The starting design is a 71-residue minibinder against a helix-turn-helix transcriptional regulator from Agrobacterium.

Target sequence: MIAPPNVLRAARELVGMKQVDAAEAAGISRRSLQRLETGERGWANAAVLLQTYYENQGVVFIRPANGNGWGLIDNARGDDYSSDKTGTADLD

Starting binder sequence: MEKLSEKEKEYVLDYLEQVDPIGEILKKNPDLATFERNPESGAVIIRYKRGGKKRVVILFIDFKKMEEALQ

Predicted structure:
Amino acid sequence: MIAPPNVLRAARELVGMKQVDAAEAAGISRRSLQRLETGERGWANAAVLLQTYYENQGVVFIRPANGNGWGLIDNARGDDYSSDKTGTADLD
Amino acid sequence: MEKLSEKEKEYVLDYLEQVDPIGEILKKNPDLATFERNPESGAVIIRYKRGGKKRVVILFIDFKKMEEALQ
């Protein structure tokens, strides 16, 4: 199952990539990425390549279940936290 | 970004527990994470620290269904 446009855009932002960089890394054209992120139909092959790339970077896609929508888990990059915050559990 | 109520956190963590082991861990210690809602996207964003790194979970929750379940 291919993630919808809003989830794919969230995954790209989660890994911190611009559209041009993500398209190049996934092996699709920038135009294809732009179109699939805006919800245009007919780009399923490009969406598969893009989602596969994010999965290879460590993004876990949680498929909809029990009436709930998609989910994402960022295993790709965890920024090392510095001591710039109070209390370690509060990450606002 | 909007903070979640305690009832909303419980709903979200009940769902997360069904789809990933981190849900059970956070249910036992919900103060280890922050919970915010992006009103534009409808996403719930959960941030926590584990293994010296900041981690992020994003859940696209049906807020209409959540509101119905909570009241």

The binder's third strand pairs with the target, making backbone hydrogen bonds from V56, I58 and F60 to target D74, L72, G69 and W70. From helix 1, binder Y15 and Q18 reach a target loop at N68 and N66, while binder K49, K53 and K54 meet the target's acidic tail around D80 and Y81. All structures and outcomes here are a model's predictions, unverified by experiment.

Every swap is in the binder, and each variant is compared with the working design, the best one so far.

## Variant 1: Y15E + V56T

My read on Y15E + V56T is a probable loss in predicted affinity. In helix 1, Y15 rests against target N68 and hydrogen-bonds to the backbone of target G69, whereas glutamate offers only a hydrogen bond to N68. On strand 3, T56 keeps valine's contacts with target L14 and D74. Losing the aromatic ring is the likelier cost, though binder K49 and K54 also leave target Y81.

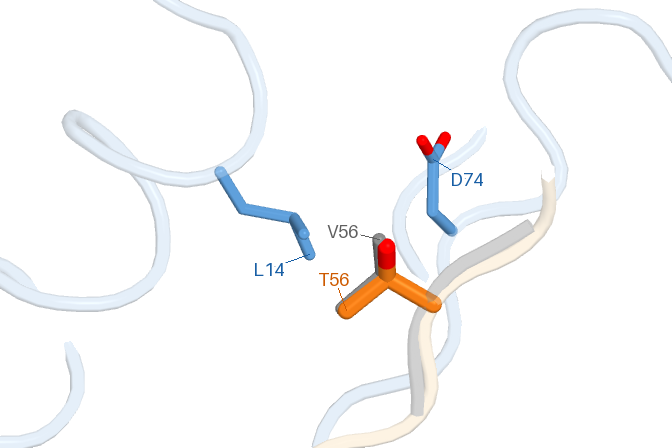
V56T beside target L14 and D74, with the old binder laid onto the new pose, the old side chain gray, the new one orange and target residues blue. Throughout, dashed lines are the polar contacts of just the one model drawn; a bond that most other predictions lack is treated as absent in the text.

## Variant 2: Y15E + K53R

The likely effect of Y15E + K53R is weaker predicted binding. This time E15 only grazes target N68. On strand 3, K53 had a salt bridge to target D80, but arginine, despite the same charge, merely brushes target R77. Binder K49 and K54 lose hydrogen bonds to the tail too, so either swap could be responsible.

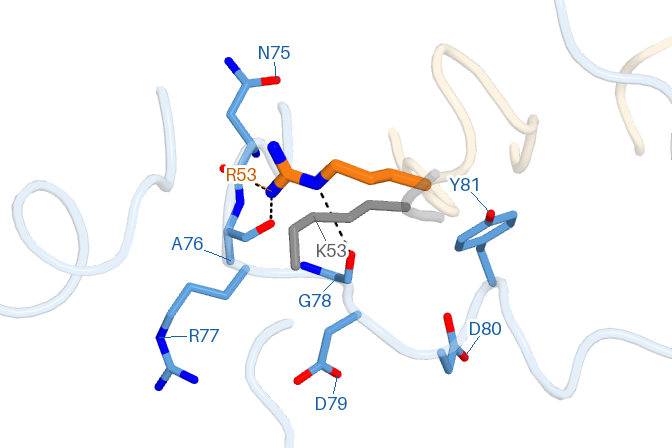
K53R with the target stretch from N75 to Y81.

## Variant 3: Y15T + F60L

In the model, Y15T + F60L seems to diminish affinity sharply. No reliable pose emerges, so there are no new contacts to read. Both swaps replace an aromatic ring with something smaller, removing Y15's cover of target N68 and F60's fit against target V7 and W70. The interface may not tolerate losing both.

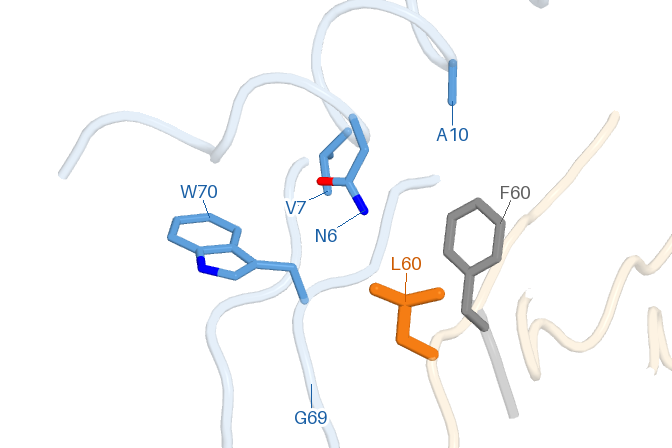
F60L among target N6, V7, A10, G69 and W70.

## Variant 4: D20E + K53R

The way I see it, D20E + K53R is a non-event for predicted binding. Loop residue D20 touches target I73, and the longer glutamate also reaches target I62. R53 trades the salt bridge with target D80 for a hydrogen bond to the backbone of target N75. That bridge appears dispensable, which points toward Y15E as the problem in variant 2. The starting design remains the working design.

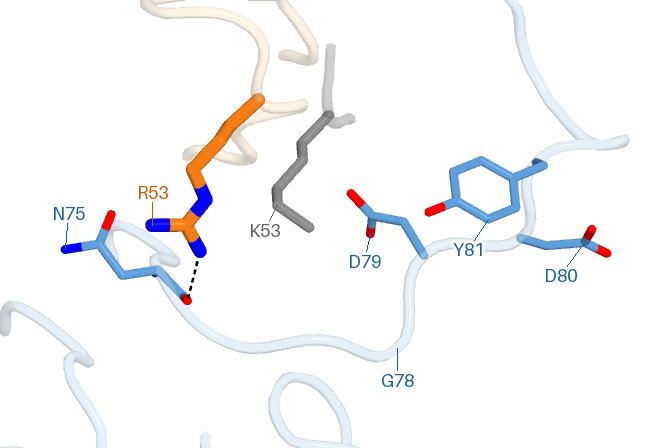
K53R near target N75, G78, D79, D80 and Y81.

## Variant 5: L59N + K65N

From what the model says, L59N + K65N likely diminishes binding greatly. The complex has no dependable pose. L59 on strand 3 only skimmed target I62, W70 and G71, and K65 in helix 3 only skimmed target G67, so those contacts explain little. Asparagine is polar and a poor strand former, and at position 59 it may unsettle the pairing strand.

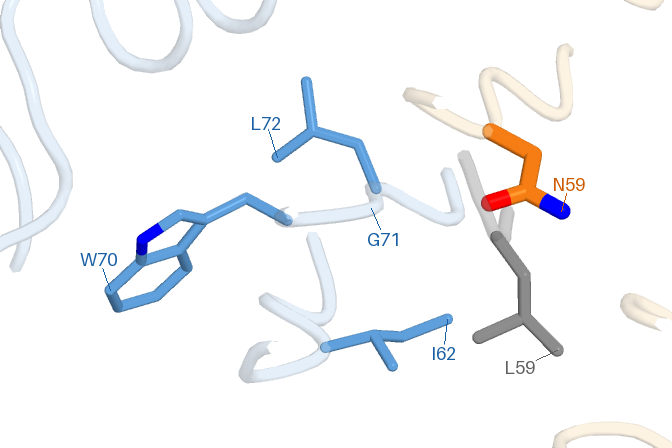
L59N near target I62, W70, G71 and L72.

## Variant 6: V56T + D62N

Here's my read on V56T + D62N: probably a large gain in predicted affinity. Threonine, branched like valine and comfortable in a strand, again preserves the contacts with target L14 and D74. In the loop after strand 3, D62 hardly met target G67, while N62 hydrogen-bonds through its backbone to target N68. Binder Y15 spreads onto target A65 and N66, and binder N29 reaches target L91.

Removing the charge may let the binder's loop settle closer, but neither swap is tested alone. Both enter the working design.

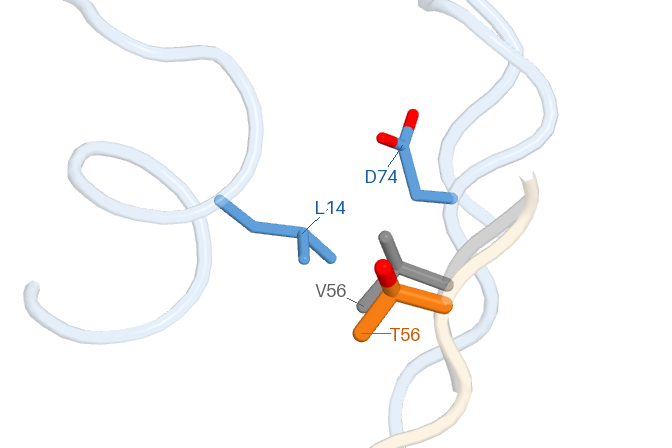
V56T beside target L14 and D74.

## Variant 7: Q18H + I22V

Q18H + I22V is expected to make binding neither stronger nor weaker. Histidine gives up Q18's hydrogen bond to target N66 and sits loosely by target A65 and N66. In helix 2, I22 had only glancing contact with target I73 and L91, and valine keeps just the former. Neither position seems decisive here, and the working design stands.

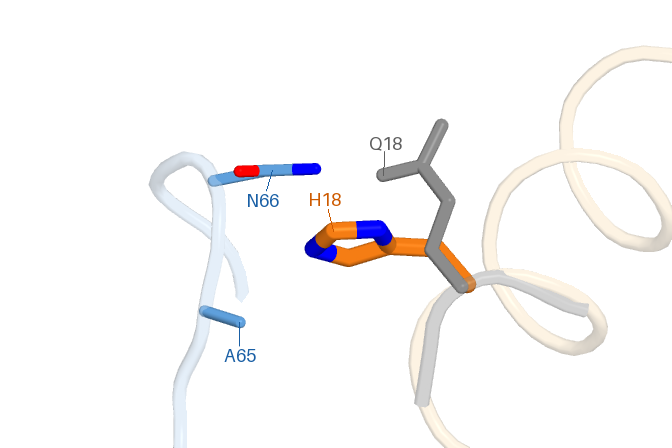
Q18H next to target A65 and N66.

## Variant 8: Y15Q + I61N

Y15Q + I61N seems to cut modelled affinity severely. Glutamine hydrogen-bonds to target N68 but cannot match tyrosine's broad contact with target A65, N66 and N68. Loop residue I61 lightly touched target N68, and asparagine finds no lasting partner. Binder F60 gains packing but loses its backbone bond to target G69. As in variant 1, a hydrogen bond looks a poor substitute for the ring, though I61N may share the blame.

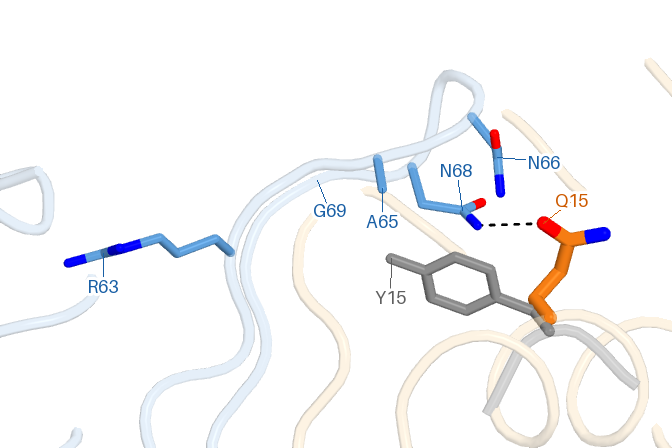
Y15Q with target R63, A65, N66, N68 and G69.

## Variant 9: L32K + I58P

As I see it, L32K + I58P is a loss for predicted binding. At loop position 32, lysine keeps leucine's contact with target L91 but drops target A89. P58 retains isoleucine's contacts with target L14 and L72, including a backbone bond. However, proline has no amide hydrogen and fits strands badly. That may be why the pose shifts, taking binder D20 off target I73 and binder N29 off target L91.

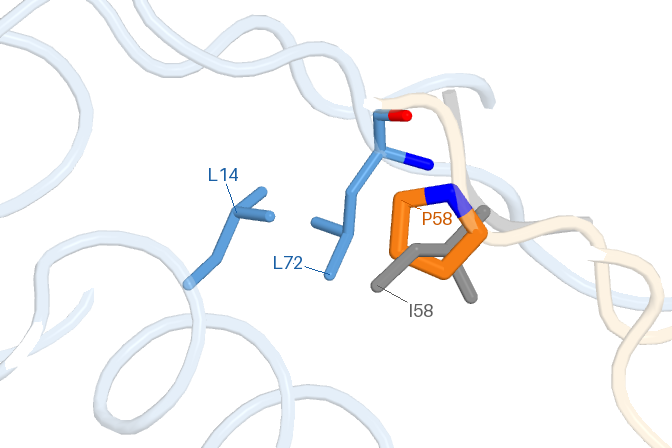
I58P beside target L14 and L72, with the old binder laid onto the new pose.

## Variant 10: K54R

According to the model, K54R likely has no real effect on binding. On strand 3, lysine leans on target D79. Arginine forms a backbone bond with that residue, lies against target Y81 and makes a salt bridge to target D84. The added contacts bring no evident benefit, perhaps because the tail is flexible and exposed to water. K54 stays.

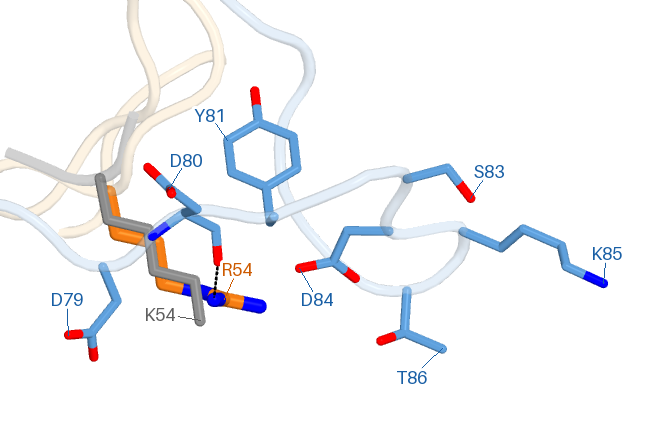
K54R with target D79, D80, Y81 and S83 through T86.

## Variant 11: K65Q

My read on K65Q is a probable gain in predicted affinity. Both lysine and glutamine hydrogen-bond from helix 3 to the backbone of target N66, and the new contact is binder I61 settling against target N68. The contacts explain the gain only partly. A neutral amide may be easier than a charge to tuck against this loop. K65Q joins the working design.

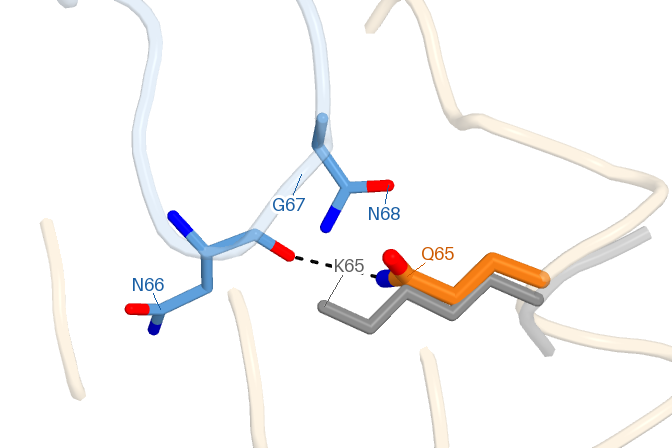
K65Q beside target N66, G67 and N68.

## Variant 12: K53R + F60W

The likely effect of K53R + F60W is stronger modelled binding. Tryptophan keeps phenylalanine's contacts with target V7, A10, G69 and W70, backbone bonds included, and extends to target G71 and L72. R53 loses lysine's touch on target G78 and holds nothing steadily, while binder K54, R55 and I58 each shed a contact. The larger ring filling a mostly nonpolar patch is the more plausible cause, though it is not isolated. Both swaps are carried forward.

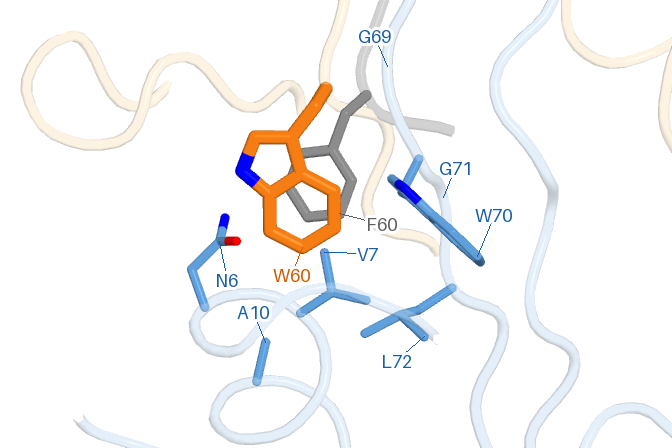
F60W among target N6, V7, A10 and G69 through L72.

## Variant 13: L16E + L59F

L16E + L59F seems to diminish predicted affinity greatly. L16 in helix 1 was just within reach of target I62, and glutamate makes no stable contact. F59 presses on target G71, which leucine only skimmed. Meanwhile binder Y15 leaves target A65 and N66, and binder Q18 loses its bond to target N66. The leucines may help position helix 1 against the strand, a job that added charge or bulk could disturb.

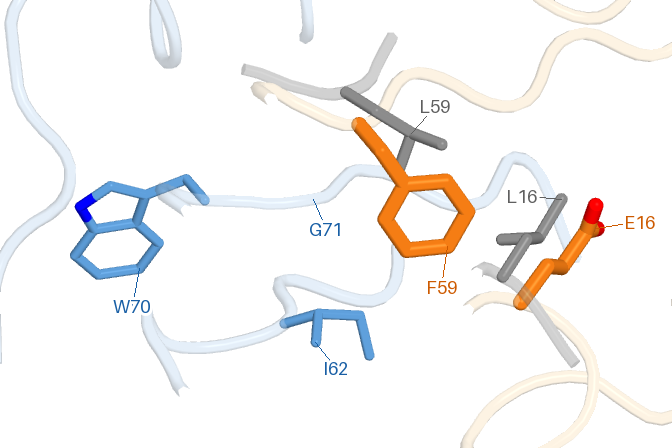
L59F and L16E near target I62, W70 and G71.

## Variant 14: R50K + Q65H

The way I see it, R50K + Q65H is a loss for computed binding. From strand 2, R50 lies against target D79 and L91 and hydrogen-bonds to the backbone of target D80. Lysine instead takes a backbone bond to target D90 and a salt bridge to target D92. H65 loses glutamine's bond to target N66 and only brushes target G67. Either loss could outweigh the new salt bridge.

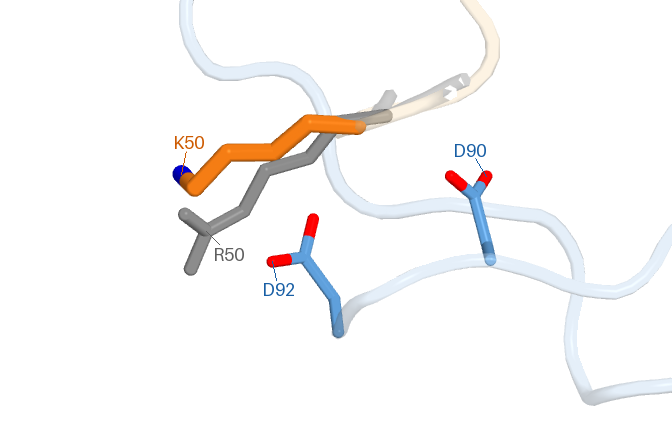
R50K with target D90 and D92, with the old binder laid onto the new pose.

## Variant 15: D20I + N62Y

From what the model says, D20I + N62Y likely weakens binding a great deal. I20 adds target I62 to aspartate's contact with target I73, as E20 did without apparent harm. Y62 lies across target G67, N68 and G69 but gives up asparagine's hydrogen bonds to that loop, and binder Q65 loses its bond to target N66. This suggests that bulk cannot replace polar pairing here, although D20I may contribute.

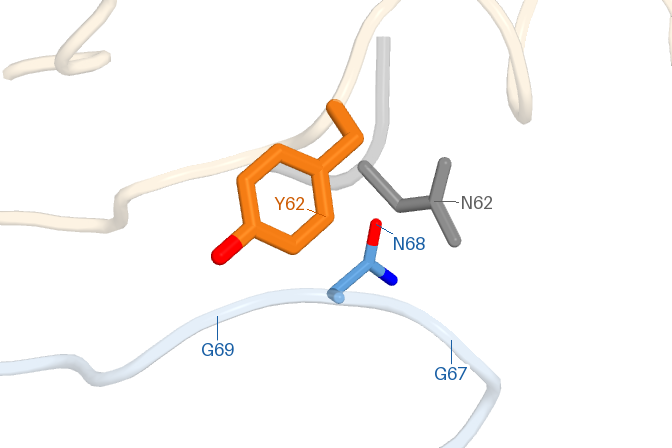
N62Y against target G67, N68 and G69.

## Variant 16: R50N + G51A

Here's my read on R50N + G51A: probably a loss in predicted affinity. The shorter, neutral asparagine keeps target L91 but loses arginine's hold on target D79 and D80. In the adjoining loop, G51 had a backbone bond to target D92, whereas alanine only grazes target D90. Arginine's reach and glycine's flexibility may both help hold the tail.

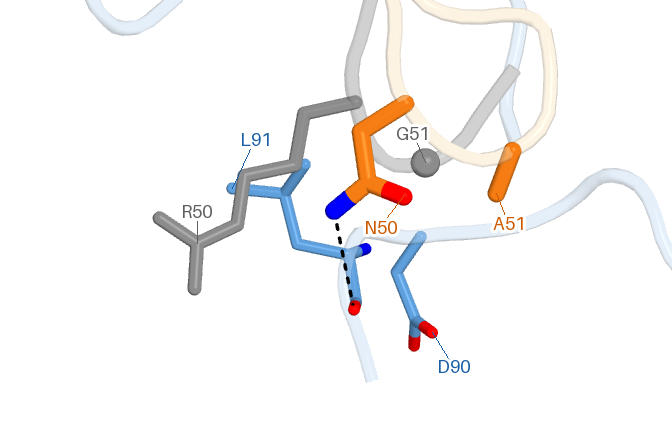
R50N and G51A near target D90 and L91, with the old binder laid onto the new pose.

## What this target wants

The best design is variant 12, which carries K53R + V56T + F60W + N62 and Q65, the last two from D62N + K65Q. It is predicted to bind far better than the start, with a confidently modelled interface.

Final binder sequence: MEKLSEKEKEYVLDYLEQVDPIGEILKKNPDLATFERNPESGAVIIRYKRGGRKRTVILWINFKQMEEALQ

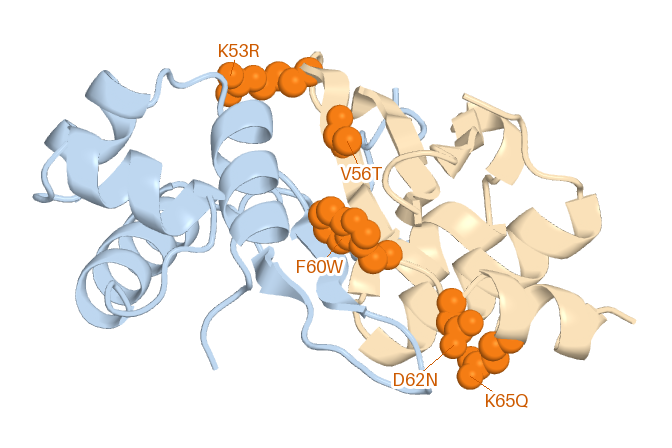
The whole final complex, with the target pale blue, the binder pale orange and side chains that differ from the start as orange spheres.

The predictions favor an intact pairing strand, with branched T56 and I58 against target L14 and a large aromatic, W60, over target V7, A10 and W70. At the target loop from A65 to N68, they favor tyrosine at binder position 15 and neutral, hydrogen-bonding amides at 62 and 65. Along the target's acidic tail, they favor R50 followed by G51, while lysine and arginine appear interchangeable at binder positions 53 and 54.

They disfavor smaller polar residues at binder position 15, proline in strand 3, a bulky ring at 62, and replacing L16, L59 or I61, however little these touch the target. Those warnings come from paired swaps, so blame for any single one remains an inference. Extra contacts alone do not improve the predictions, especially when they cost hydrogen bonds to the target's loop.